# Designing a minibinder against a bacterial Bro-N domain-containing protein

The binder covers a largely helical surface of a bacterial Bro-N domain-containing protein. Nonpolar side chains fill much of this patch, with charged residues at either end and the target's N-terminal segment alongside. The binder has 65 residues in three helices.

Target sequence: MTNNIFEQIKKINEYGQEYWSARDLCKLLGYTEYGKFLPAIERAKESCKNSGQNIDDHFAGVSDMVKIGSGAERTVEDYSLSRYACYLIAQNGDPRKEEIALAQTYFVIQTRKQEVQQQL

Starting binder sequence: QSLLEEFDRAVEEIVRKYAGLDSESPEASEYARRIARTLYKIFETWRDDPAKQRRYVAFLRQFLQ

The two are predicted to dock like this:
């Protein structure tokens, strides 16, 4: 049980995999508008590609239909971010901002997966 | 007692807990170094703001509970 704010917004999918909503992470990183966060996501995708990782495995685009107060349907765009994606987003941010520094700290601290990593 | 000493202790405890330092593997050592480097860089970024540094140490202690 962790009181850490980044752990509090972590989600687990039906396969037991952890992920973070990009919109939730955006708020914790101090962005007031999701549109201002999107360039940071794009830089992280570039870093992911340059490291030889599959972008879609880490930045899974999700599109959801929601009903707004008028009854109209609206598409809400988001990402399901892996831990590695969140790490890259934080690493590409400016640590002079306290929120970014805290994210860099949280996402660099991880339990080694000895088990490892698969005994595969 | 000093803030730096509190920070140094927190870093050592975090590295011990999360990097798998009971192993002697190169991967654990490299991971330990990565954690420590990140934490020290942030602490030094705020060297002129002791209130921020103290909040940062409190944040680090969340990982030790």
């Amino acid at each position: 049980m962790t009181n850490n704010i980044f752990e509090q917004i972590k989600k687990i999918n039906e396969y037991g995999q952890e992920y973070w909503s990009a919109r939730d992470l955006c708020k914790l990183l101090g962005y007031t508008e999701y549109g201002k966060f999107l360039p940071a996501i794009e830089r992280a995708k570039e870093s992911c590609k340059n490291s030889g990782q599959n972008i879609d495995d880490h930045f899974a685009g999700v599109s959801d239909m929601v009903k707004i107060g008028s009854g109209a349907e609206r598409t809400v765009e988001d990402y399901s971010l892996s831990r590695y994606a969140c790490y890259l987003i934080a690493q590409n941010g400016d640590p002079r901002k306290e929120e970014i520094a805290l994210a860099q700290t949280y996402f660099v601290i991880q339990t080694r997966k000895q088990e490892v990593q698969q005994q595969l | 007692q000093s803030l730096l000493e509190e920070f140094d202790r927190a870093v050592e405890e975090i590295v011990r807990k999360y990097a798998g330092l009971d192993s002697e593997s190169p991967e654990a050592s490299e991971y330990a170094r990565r954690i420590a480097r990140t934490l020290y860089k942030i602490f030094e970024t705020w060297r002129d703001d002791p209130a921020k540094q103290r909040r940062y140490v409190a944040f680090l202690r969340q990982f030790l509970q």

All structures and changes in binding described here come from computation, and no experiment has checked them. Each variant carries one mutation in the binder and is compared with the template, the best design up to that point.

## 1. What does Y to S at position 18 do?

Result: The variant ranks about level with the template, which stays. In the binder's first helix, Y18 packs against target I109. Serine gives up that contact, while a backbone hydrogen bond links it to target R112. The new bond may offset the lost packing.

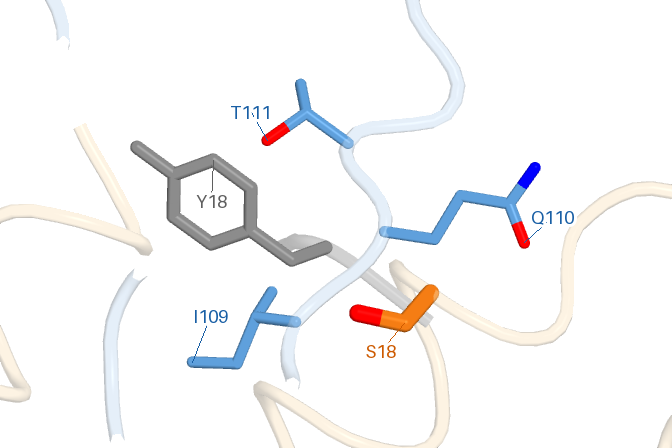
Y to S at position 18 near target I109, Q110 and T111, with the old side chain in gray, the new one in orange and target residues in blue. Dashes in these pictures mark polar contacts in a single prediction; the text follows the consensus of the predictions, so the two can differ.

## 2. What happens with R to N at position 55?

Result: Predicted binding is essentially unchanged, and the mutation is not kept. R55, in the binder's third helix, forms a salt bridge with target E98. The shorter, neutral asparagine makes no lasting target contact. The bridge seems to add little, as is common for charge pairs that compete with water.

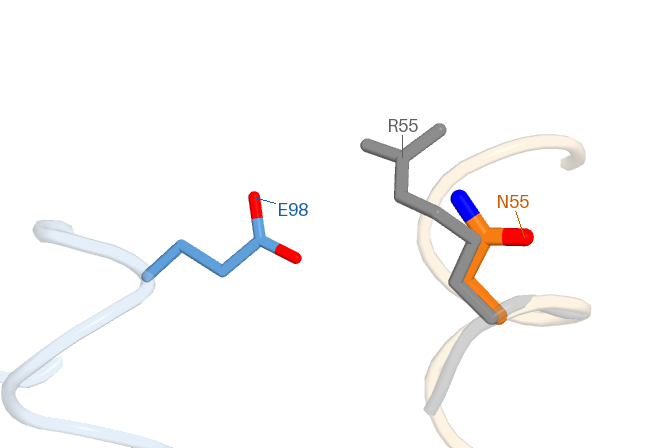
R to N at position 55, with target E98.

## 3. How does Q to S at position 62 fare?

Result: The computed effect is neutral, so Q62 remains. This third-helix glutamine only grazes target N3 and N4, and serine loses even that touch. There was probably little to lose.

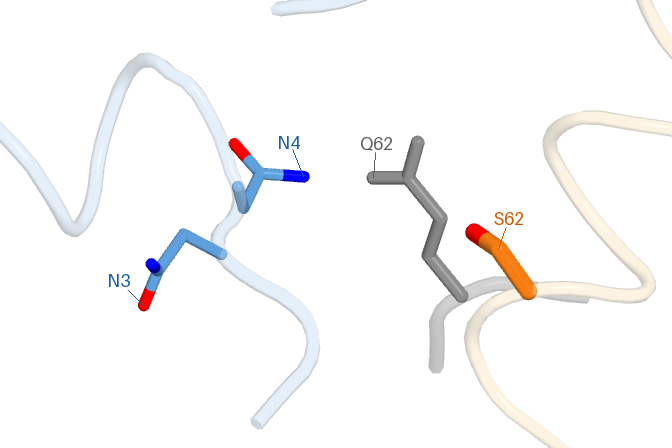
Q to S at position 62, with target N3 and N4.

## 4. What follows from Y to D at position 56?

Result: The mutation is predicted to weaken binding greatly and is discarded. From the third helix, Y56 packs against target L102 and T105 and hydrogen-bonds to T105. With aspartate, the binder has no reliable modelled placement, so its new contacts cannot be read. A likely cause is the exchange of a large ring for a short, charged group that is costly to bury beside leucine.

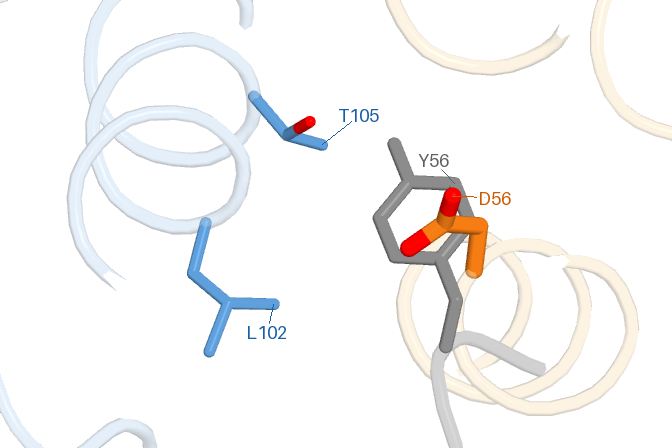
Y to D at position 56, with target L102 and T105.

## 5. What does R to T at position 55 do?

Result: The ranking hardly moves, and the template keeps R55. Threonine drops the salt bridge to target E98 and finds no steady partner in its place. As with asparagine, this suggests the charge is dispensable.

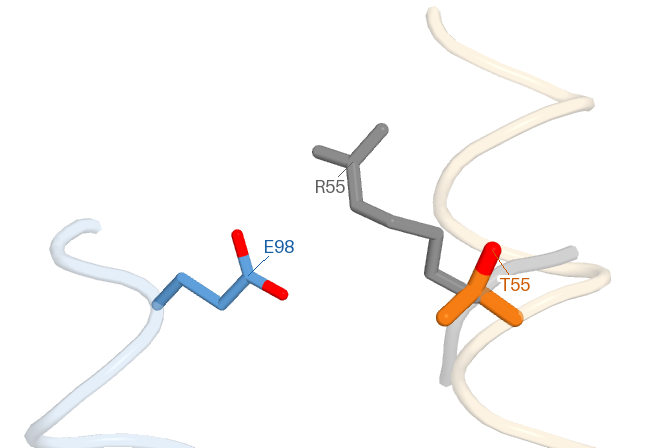
R to T at position 55, with target E98.

## 6. What happens with Y to H at position 31?

Result: The mutation is computed to be favorable, and this variant becomes the template. In the binder's second helix, Y31 hydrogen-bonds to the backbone of target V108 and lies against R112. Histidine keeps both interactions and adds a hydrogen bond to the backbone of I109.

Carbonyl groups at the end of a helix often lack hydrogen-bond partners. The compact histidine ring, whose nitrogens can act as donors, may suit this end of the target helix better than the longer tyrosine.

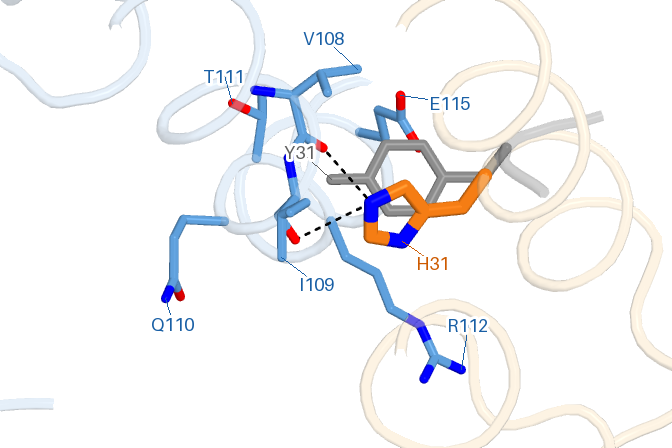
Y to H at position 31, with target V108, I109, T111 and R112.

## 7. How does A to H at position 28 fare?

Result: No clear change in binding is predicted, and the template, now carrying H31, stays. Neither alanine nor histidine at this second-helix position holds a contact with the target, so the added ring apparently has nothing to engage.

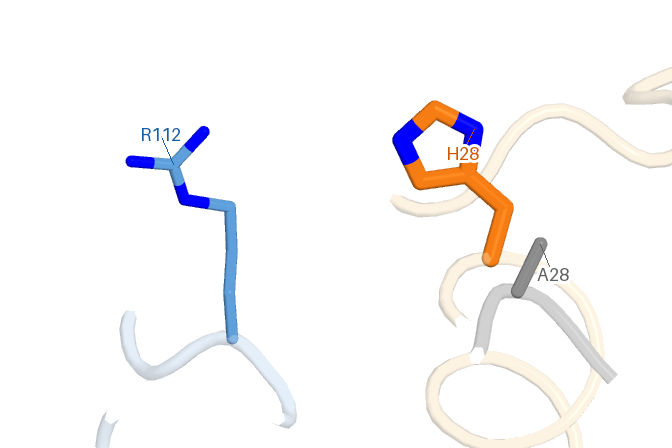
A to H at position 28, with target R112.

## 8. What follows from L to F at position 39?

Result: The variant ranks alongside the template and is set aside. L39, in the second helix, rests on target T105. Phenylalanine keeps this contact and also reaches I109. Other binder side chains already cover I109, which may be why the extra reach brings no predicted gain.

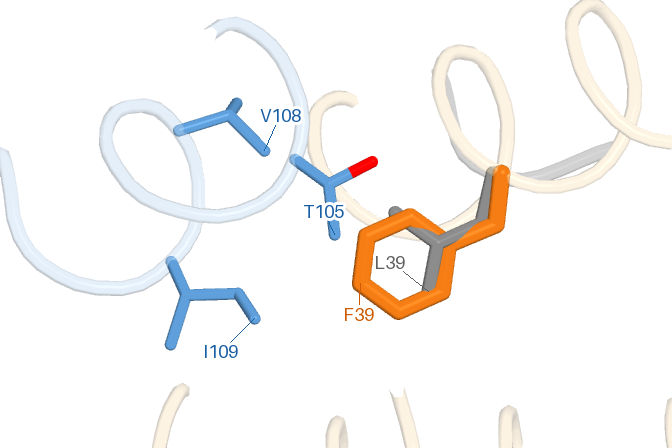
L to F at position 39, with target T105, V108 and I109.

## 9. What does F to L at position 63 do?

Result: Computed binding holds about steady, and F63 is retained. Late in the third helix, its ring packs against target Y106 and I109, whereas leucine touches N4 instead. The contacts do not show clearly why losing this nonpolar packing costs so little.

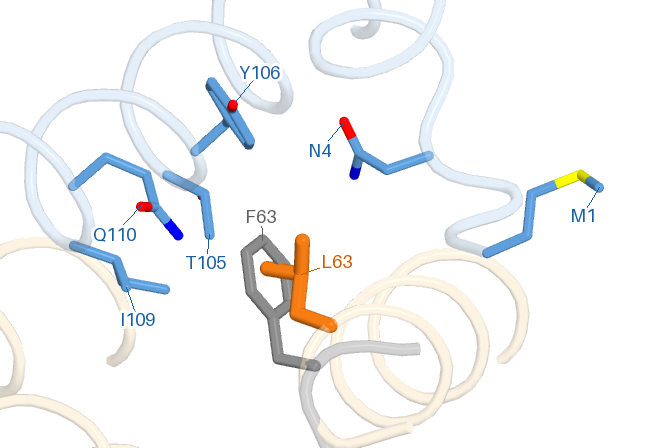
F to L at position 63, with target N4, Y106 and I109.

## 10. What happens with I to V at position 35?

Result: The variant ranks neither better nor worse and is not adopted. I35, in the second helix, packs against target I109, and valine touches both V108 and I109. Binder H31 also gains a hydrogen bond to the backbone of target T111, without lifting the ranking. Either branched side chain seems to suit this nonpolar spot.

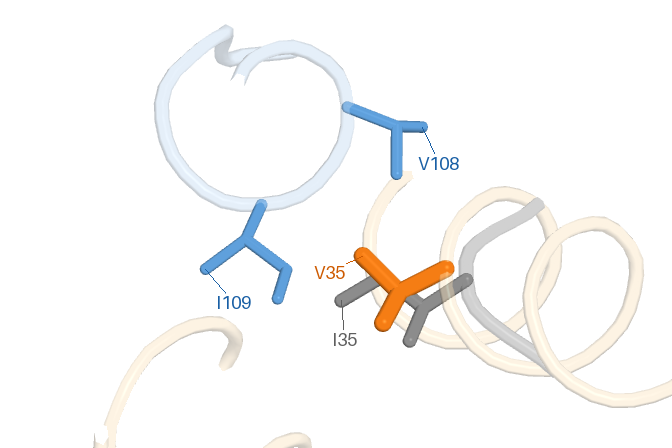
I to V at position 35, with target V108 and I109.

## 11. How does Y to F at position 18 fare?

Result: The prediction is much the same, so Y18 stays. Phenylalanine lies against target I109 just as tyrosine does, suggesting that the hydroxyl contributes little. Since serine is also tolerated here, even the ring appears optional.

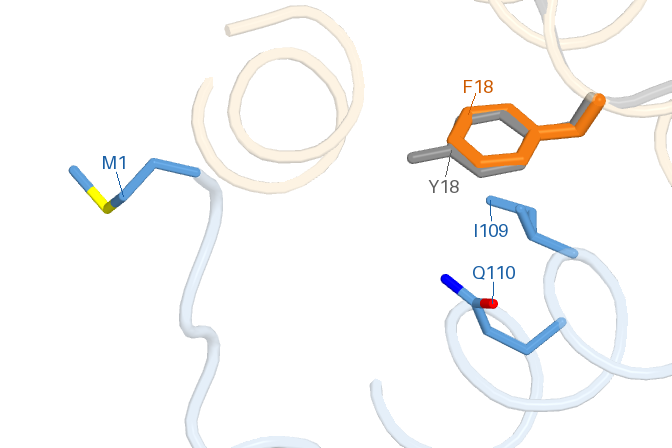
Y to F at position 18, with target M1, I109 and Q110.

## 12. What follows from I to V at position 14?

Result: The mutation is computed to be neutral and is not carried forward. Both side chains reach from the first helix to target I109. Valine is one carbon smaller but apparently large enough to preserve the packing.

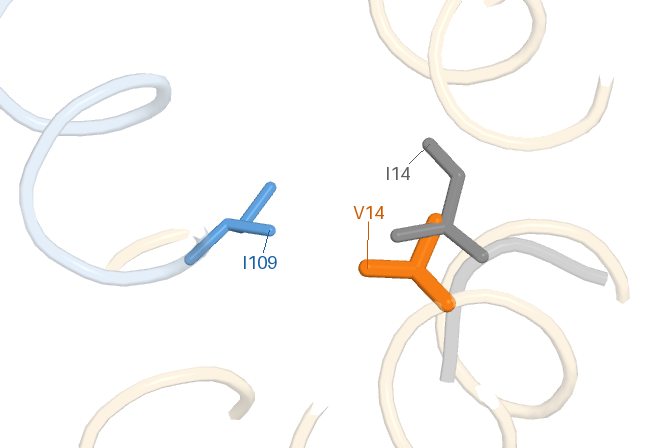
I to V at position 14, with target I109.

## 13. What does E to K at position 27 do?

Result: The variant roughly ties with the template, which is unchanged. E27, in the second helix, has no persistent target contact, and lysine only brushes target E115. The reversed charge complements that glutamate, but the encounter is probably too glancing to matter.

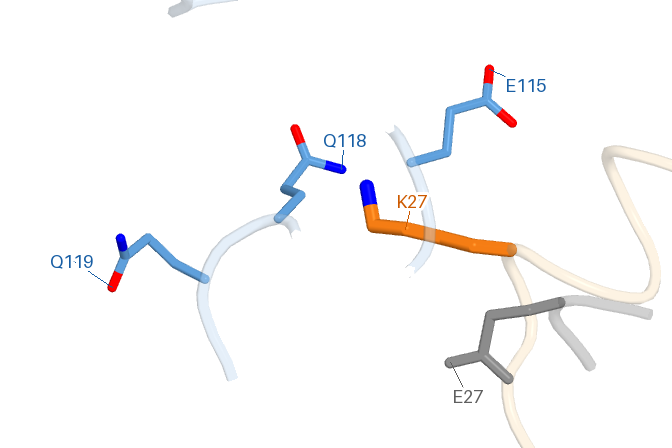
E to K at position 27, with target E115, Q118 and Q119.

## 14. What happens with Q to T at position 65?

Result: Predicted binding stays about the same, and Q65 remains. Neither residue holds a target contact from this loop position at the binder's C-terminus. The hydrogen bond from binder H31 to the backbone of target T111 appears here too. Its appearance after unrelated mutations suggests small variations in the modelled pose.

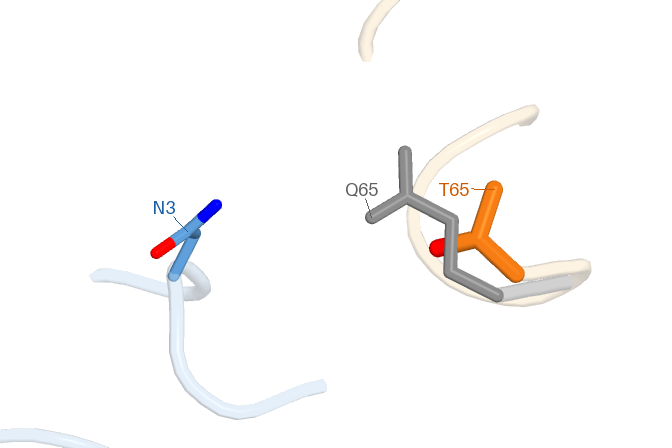
Q to T at position 65, with target N3.

## 15. How does Q to R at position 65 fare?

Result: The ranking shows no real shift, so the mutation is left behind. The long arginine reaches target M1, where glutamine has no steady contact. Chain ends tend to be mobile, which may make a contact between them worth little.

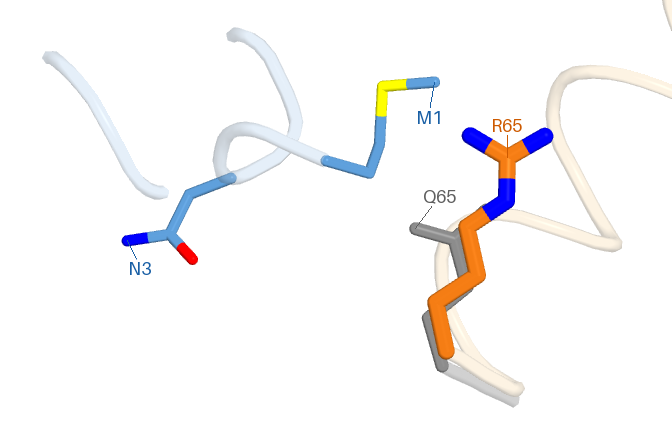
Q to R at position 65, with target M1 and N3.

## 16. What follows from F to Y at position 59?

Result: The mutation is predicted to strengthen binding, and the variant, which also carries H31, becomes the template. F59, in the third helix, packs against target N4, L102 and T105. Tyrosine keeps the packing on L102 and T105 and forms hydrogen bonds to N4 and the backbone of L102. Nearby, binder F63 gains contact with target T105.

The gain plausibly comes from the added hydroxyl, which finds polar partners while the ring continues to cover nonpolar surface.

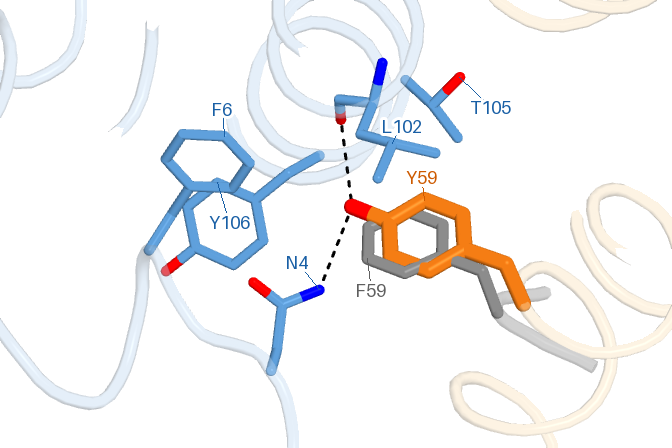
F to Y at position 59, with target N4, F6, L102, T105 and Y106.

## 17. What does R to S at position 55 do?

Result: The variant ranks about even with the template, so R55 stays. Serine replaces the salt bridge with only a faint touch on target E98. Together with asparagine and threonine, it suggests that this position needs neither length nor positive charge.

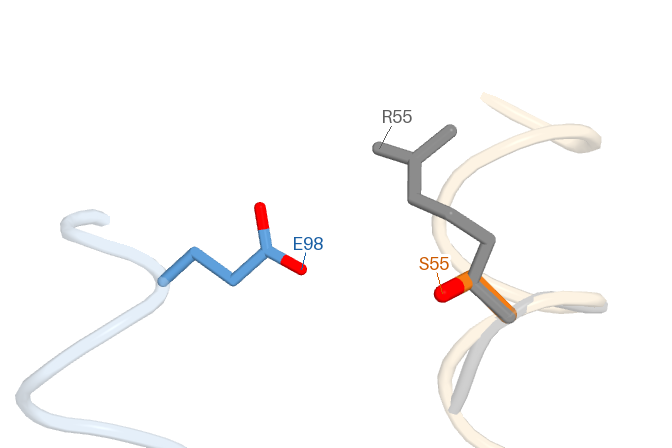
R to S at position 55, with target E98.

## Which design ranks best?

The best design carries Y to H at position 31 and F to Y at position 59. It ranks far better than the starting binder, and its interface is predicted with confidence.

Final binder sequence: QSLLEEFDRAVEEIVRKYAGLDSESPEASEHARRIARTLYKIFETWRDDPAKQRRYVAYLRQFLQ

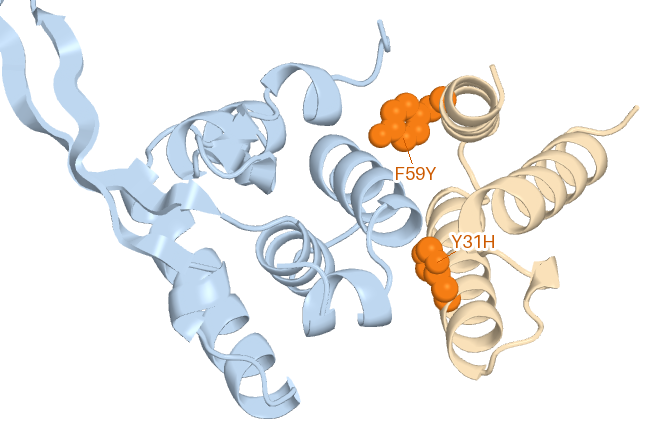
The whole final complex, with the target in pale blue, the binder in pale orange and the side chains that differ from the start as orange spheres.

## What does this target want from a binder?

The predictions favor nonpolar cover along the target helix. Binder I14, Y18, I35 and F63 gather around target I109, while L39, Y56, Y59 and F63 meet T105. Binder T38 covers target Q104 and V108, I42 and W46 cover A101, and T45 rests on R96. Positions 38, 42, 45 and 46 are not varied, so their preferences are unknown.

The predicted gains come from rings that both pack and form hydrogen bonds. Histidine is favored at binder position 31, where the final model bonds it to the backbone of target V108, I109 and T111. Tyrosine is favored at 59, bonding to target N4 and the backbone of L102. The predictions also favor keeping tyrosine at 56 and avoiding aspartate there, although no other replacement is tested.

Binder positions 14, 35, 39 and 63 each accept another nonpolar side chain, and 18 accepts phenylalanine or serine. The salt bridge from 55 appears optional, and the mutations tried at 27, 28, 62 and 65 bring no computed benefit. Overall, the predictions favor preserving the central packing and placing hydrogen-bond donors within reach of the target's backbone.